User: What chemical problem does this site pose? The target is a carrier domain-containing protein from an unclassified Limnohabitans, possibly just one domain of it, and the binder is a nanobody.

Target sequence: MELIKDNVRNQIASLLQEHMDIDPVLALQDTLFTELHKDFDSLSLLELQLLLEKEFEMEFDGLDRTAKMPTNVSEMADALIREHVLYLQRQAKKQIAKPDKSSESAAG

Starting nanobody: QVQLQESGGGLVQAGGSLRLSCAASGNTVSNNGMGWYRQAPGKEREFVAAIYRRGFTYYADSVKGRFTISRDNAKNTVYLQMNSLKPEDTAVYYCASIPHGYWGQGTQVTVSS

Backbone model:
């Protein structure tokens, strides 16, 4: 199963049902989060982000500060995929225990 | 301790295929996301493909449709099937755990034109 928009949308709807009692059929119709749950706010988005980080075994540095906050399941799926790509790109470029030896005062 | 060992690299002509393997110690493959990264000479290391614990897969745009990541949990091994290889695919390929980034030592893939 590929990490694509439809699969991510289904996972988001499942998490919304499990943790916020939101009907997944309505969520998958891209109903606004605030219409699905009247108290949906920035804390609700943060909680959803943390659940998705655990689900996909990744770390987010946070949503792009210039991007609009997602308002429905499809927008959240698009944001997640974009953040995941950025995360993978950053991880690829990190010097993990870089191979340049501990002679650079990174005493071992 | 997690140990990752890549194999299956080599020299291949453009248009050819290779299959890389990543053997992991313990139950690492069944308990983690796993990925392939590559680094060409003089370039930064870049993401190639990932497979997650729940079975989702993800590919860099440059390899999508040509490469397939898979795993065998019983053998604690991850594979990268590489088809329609191009000279631009020449690199050292690394297996890694995701998100913690424990890396193997790499296997060289060279694609000649």

Model: The site mixes charged and greasy surfaces, so a binder has to pair with carboxylates while covering hydrophobic side chains nearby. The target offers acidic E55, E57 and E59, an N-terminal loop from M1 to L3, and a helix bearing H84, Y87, L88 and Q91. Numbering is sequential along each chain and follows no antibody scheme. All structures and outcomes here are computed, and none is confirmed by experiment.

User: The first trial combines F56→M and Y58→L in CDR2. Binder F56 touches target M1 and F56, while Y58 lies against target L3, V85 and L88. What happens?

Model: Predicted affinity holds steady, so the starting design remains the baseline. M56 adds target L3 to its contacts and L58 loses L88, perhaps an even trade of hydrophobic surface.

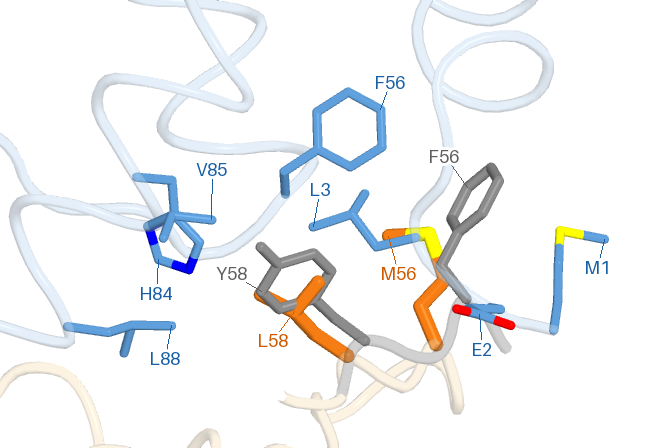
F56→M and Y58→L near target M1, L3, F56, V85 and L88, with old side chains gray, new ones orange and target residues blue. Only one of the repeated predictions is pictured each time, with dashes for its possible hydrogen bonds; the discussion ignores those that don't recur across predictions.

User: What about F56→R, replacing that same ring against target M1 and F56?

Model: The calculation disfavors it, and yields no reliable pose from which to read contacts. A charge probably suits this hydrophobic patch poorly.

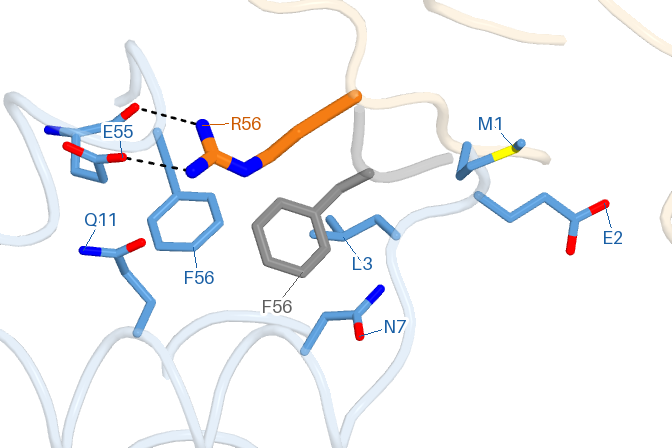
Binder F56→R with target M1, L3, E55 and F56.

User: Binder T57 in CDR2 makes backbone hydrogen bonds with the backbone of target M1 and L3. How does T57→Y fare?

Model: It outperforms in silico and becomes the baseline. Y57 keeps those bonds and rests against target M1 and E2. Binder G55 gains a backbone bond to M1, and binder F56 reaches target Q11. The ring likely helps by covering the paired backbones.

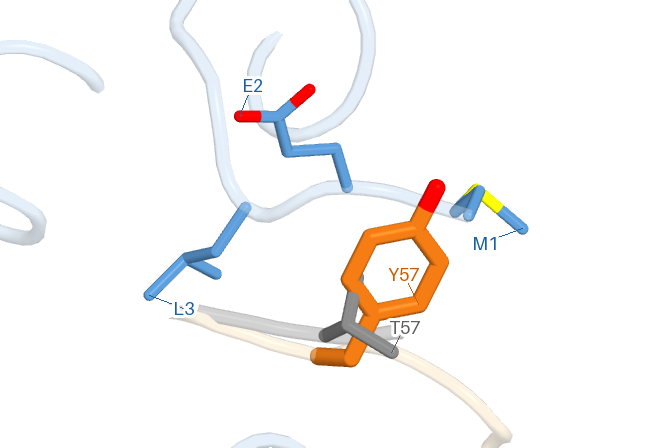
Binder T57→Y beside target M1, E2 and L3.

User: Next come Y52→R and R53→D in CDR2. Y52 touches and hydrogen-bonds target H84, and R53 holds target E57 through a salt bridge and a backbone bond.

Model: Predicted affinity falls sharply, and the complex cannot be placed with confidence. Aspartate would be expected to repel E57, but the ring at 52 disappears too, so neither edit can be blamed alone.

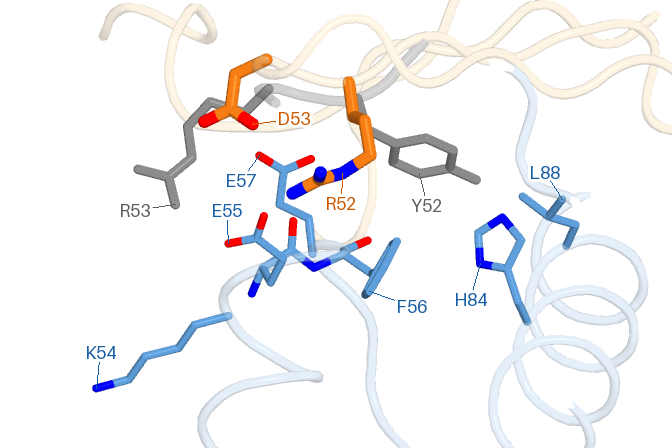
Y52→R and R53→D laid onto the earlier pose, with target E55, E57, H84 and L88.

User: And N32→S in CDR1, where the asparagine only grazes target E57?

Model: The calculation is indifferent, and the baseline stands. S32 makes no lasting contact, and there was apparently little to lose.

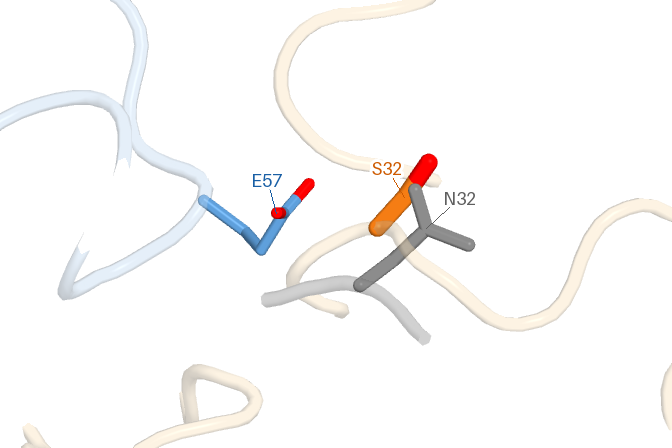
Binder N32→S near target E57.

User: Consider G33→P with Y57→P. The backbone of G33, in CDR1, bonds to target E57, while Y57 pairs with target M1 and L3 and covers M1 and E2.

Model: The pair is computed to be strongly unfavorable, with no trustworthy pose. Proline lacks an amide hydrogen and restricts the chain, so it could disrupt backbone bonding at either position.

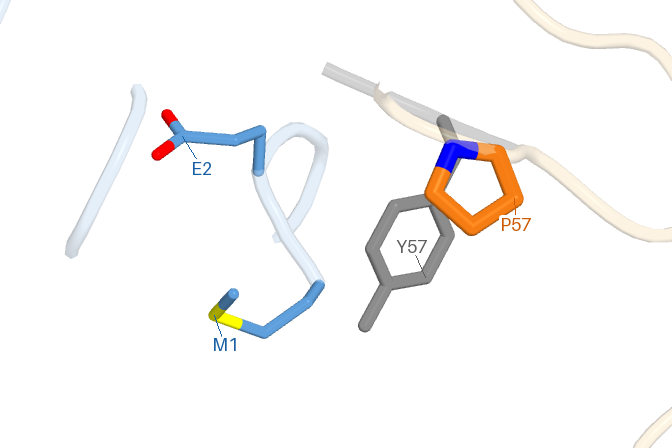
Binder Y57→P beside target M1 and E2.

User: What does Y52→F do, given that the tyrosine both touches and hydrogen-bonds target H84?

Model: It performs on a par with the baseline in silico and is not kept. F52 loses the hydrogen bond but contacts H84 and L88. Binder A50 also meets L88, while Y58 leaves it. The hydroxyl seems dispensable.

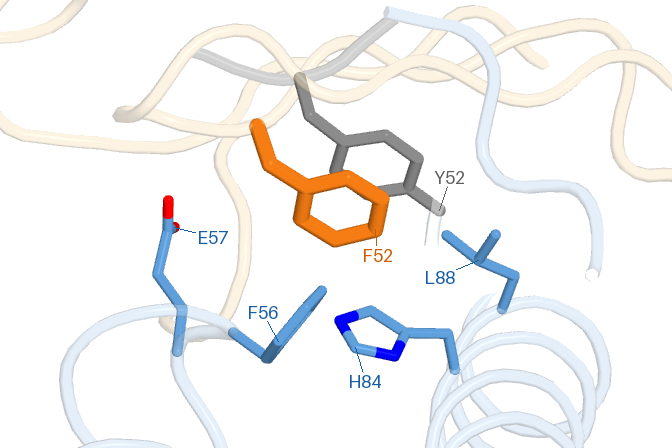
Binder Y52→F among target F56, E57, H84 and L88.

User: Now take Y57→T with P99→R. Y57 lies over target M1 and E2, and P99 in CDR3 touches target E57 and Y87, with a backbone bond to Y87.

Model: Predicted affinity is essentially unchanged, so the baseline stays. T57 keeps its backbone pairing, but the contacts that came with tyrosine vanish. R99 forms a salt bridge with target E59, and binder I98 engages Y87 and L88. Since tyrosine earlier beat threonine, the edit at 99 may be offsetting a loss, though it is not tested alone.

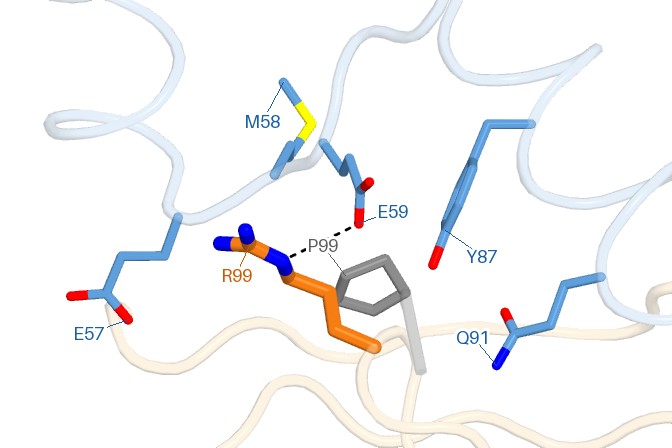
Binder P99→R with target E57, E59, Y87 and Q91.

User: What of R54→K with F56→W in CDR2? R54 forms a salt bridge with target E55, and binder F56 now touches target M1, L3, N7, Q11 and F56.

Model: Together they are expected to enhance affinity, and both enter the baseline. K54 preserves the salt bridge. W56 keeps the old contacts, adds target E2 and E55, and hydrogen-bonds E55, while binder Y58 gains H84. The indole's breadth and NH offer a plausible explanation, but the two edits are not separated.

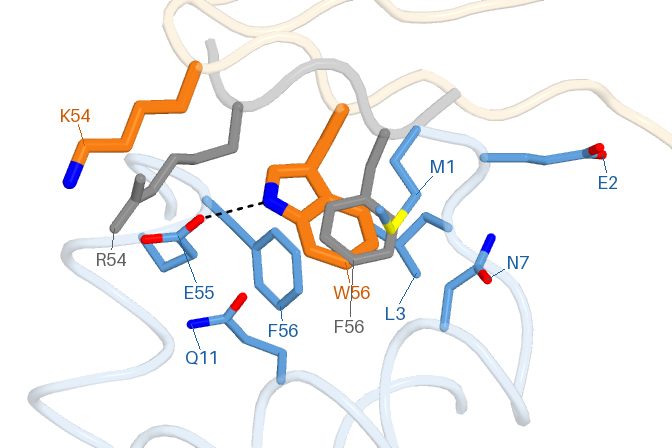
R54→K and F56→W with target M1, L3, N7, Q11, E55 and F56.

User: G101 in CDR3 has no consistent contact with the target. Does G101→A matter?

Model: It is computed to be neutral and is not carried forward. A101 touches target Q91, and binder I98 meets Y87, but these additions seem too minor to count.

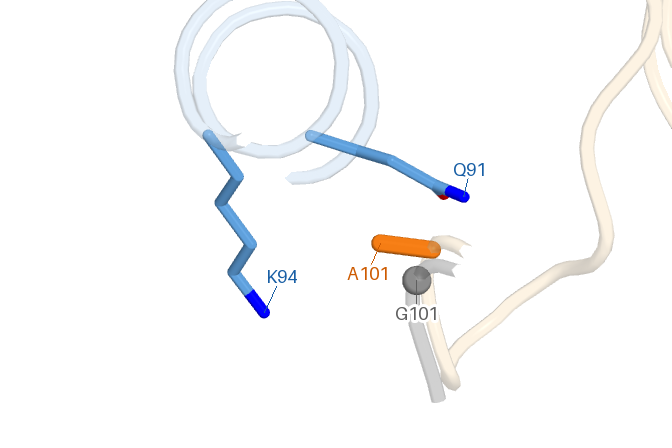
Binder G101→A near target Q91 and K94.

User: Then come R53→K and W56→L. R53 makes a salt bridge with target E57, and W56 spans the target's N-terminal residues, N7, Q11, E55 and F56.

Model: This variant underperforms badly in silico. K53 retains the salt bridge. L56 touches target M1, L3, F56 and M58, but gives up E2, N7, Q11 and the hydrogen bond to E55. That smaller footprint is a likely cause, although lysine may contribute.

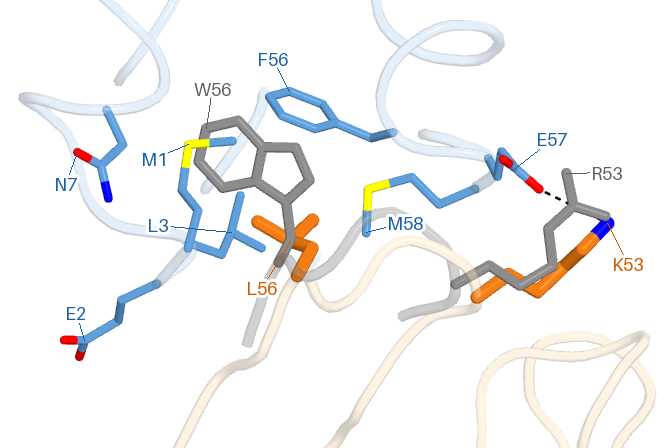
R53→K and W56→L with target M1, L3, N7, F56, E57 and M58.

User: In this baseline, binder P99 rests against target Y87. How about P99→F?

Model: Predicted affinity rises substantially, making this the new baseline. F99 lies against target E59 and bonds to Q91 through its backbone. Binder I98 settles onto Y87 and L88, and framework Y37 bonds to the backbone of L88, while a few contacts elsewhere are lost. Arginine at 99 also reached E59 and came with I98 on L88, so exchanging proline for a larger residue may let CDR3 sit better against the helix.

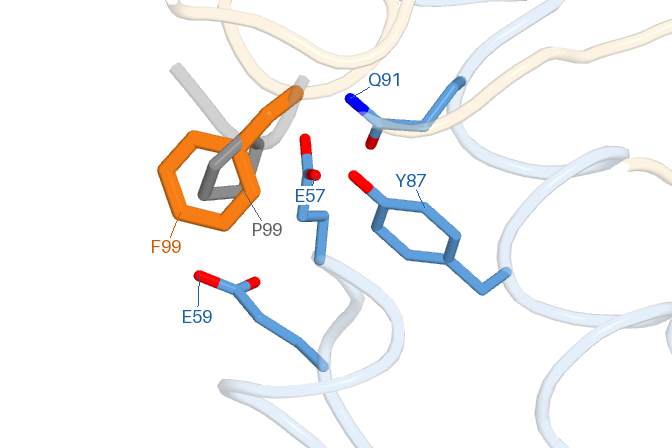
Binder P99→F with target E57, E59, Y87 and Q91.

User: Also in CDR3, what follows from G101→L with Y102→D? G101 just brushes target Q91 and I96, and Y102 leans on I96.

Model: The calculation strongly disfavors the pair. L101 reaches target Q91 and K94, but D102 has no stable contact, and binder I98 loses Q91. Leucine may displace the loop, or aspartate may be a poor neighbor for hydrophobic I96; this trial cannot tell which.

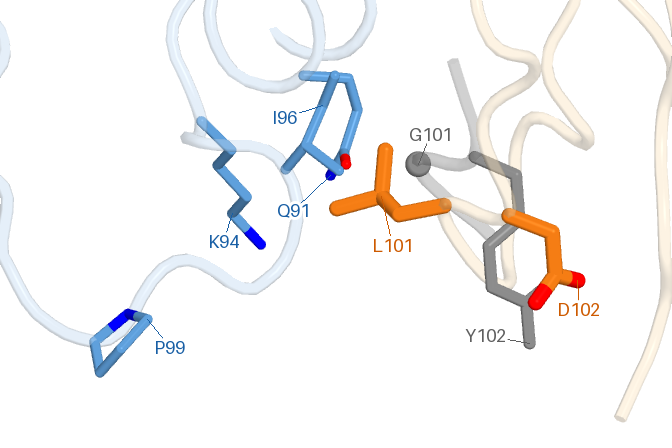
G101→L and Y102→D near target Q91, K94 and I96.

User: Binder K54 touches target E55 and forms a salt bridge with it. What does K54→H give?

Model: It is expected to reduce affinity greatly. H54 still touches E55, but the salt bridge is gone, and new contacts from binder F99 and W103 do not compensate. Histidine is shorter and mostly uncharged at neutral pH, which probably explains the loss.

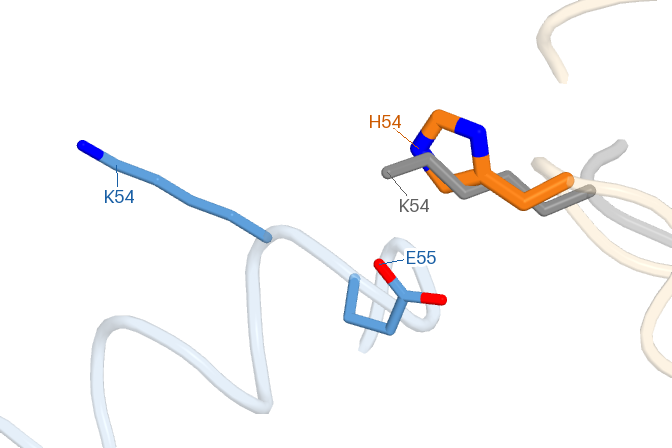
Binder K54→H with the target's own K54 and E55.

User: And G33→K, where the glycine's contribution is a backbone bond to target E57?

Model: That is computed to be highly unfavorable. K33 keeps the bond, touches E57 and adds hydrogen bonds to the backbone of target F56 and E57. However, binder I98 loses Y87 and F99 loses E59. The long side chain may crowd CDR3, costing more than its new bonds return.

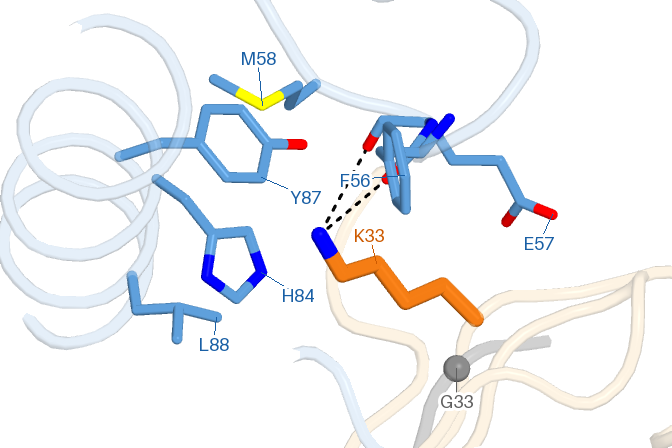
Binder G33→K among target F56, E57, H84, Y87 and L88.

User: How does K54→N compare, again replacing the lysine paired with target E55?

Model: Predicted affinity falls far below the baseline. N54 bonds to the backbone of E55 but cannot make a salt bridge, and binder W56 loses its own bond to E55. Together with the histidine result, this suggests that position 54 needs a positive charge.

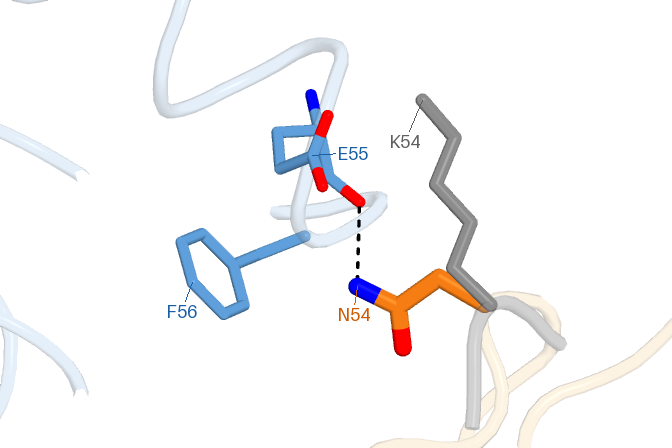
K54→N with target E55 and F56, the old binder laid onto the new pose.

User: Binder Y52 now touches target E57 and H84, and hydrogen-bonds H84. What happens with Y52→G?

Model: It underperforms by a wide margin in silico. G52 scarcely reaches E57, binder Y58 loses H84, and I98 loses Y87 and Q91. Since phenylalanine was tolerated, the ring's bulk probably matters, both for covering H84 and for supporting neighboring contacts.

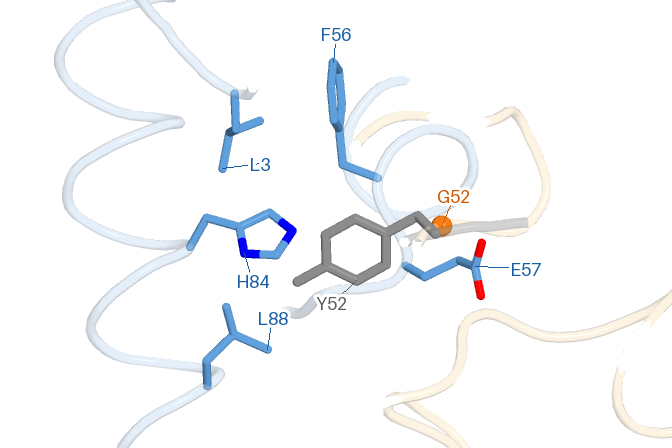
Binder Y52→G with target L3, F56, E57, H84 and L88.

User: Which design comes out best overall?

Model: The one carrying R54→K, F56→W, T57→Y and P99→F. Its predicted affinity is far above that of the start, and its interface is modelled with confidence.

Final nanobody: QVQLQESGGGLVQAGGSLRLSCAASGNTVSNNGMGWYRQAPGKEREFVAAIYRKGWYYYADSVKGRFTISRDNAKNTVYLQMNSLKPEDTAVYYCASIFHGYWGQGTQVTVSS

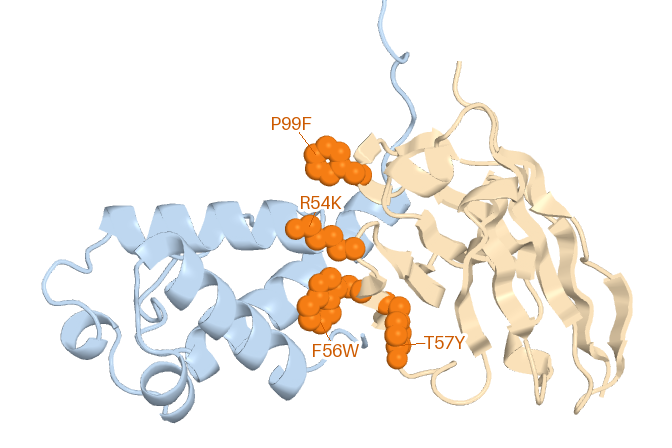
The final complex, with the target pale blue, the binder pale orange and side chains that differ from the start as orange spheres.

User: So what does this target want from a binder?

Model: The predictions favor a CDR2 that pairs its backbone with target M1 and L3, with tyrosine at 57 covering that pairing. They favor a broad aromatic at 56, with tryptophan in the best design, and a ring at 52 against target H84, whose hydroxyl appears optional. Facing the acidic stretch, they favor lysine or arginine at 54 for target E55, and the best design keeps R53 beside E57.

Along the helix, they favor phenylalanine over proline at 99, with binder I98 against target Y87, L88 and Q91. Binder Y37, F47 and Y58 also meet this helix, and Y102 covers target I96.

They argue against arginine at 56, histidine or asparagine at 54, glycine at 52, and lysine in place of the compact G33. With less certainty, because these edits came in pairs, they also discourage proline at 33 or 57, aspartate at 53 or 102, and leucine at 56 or 101.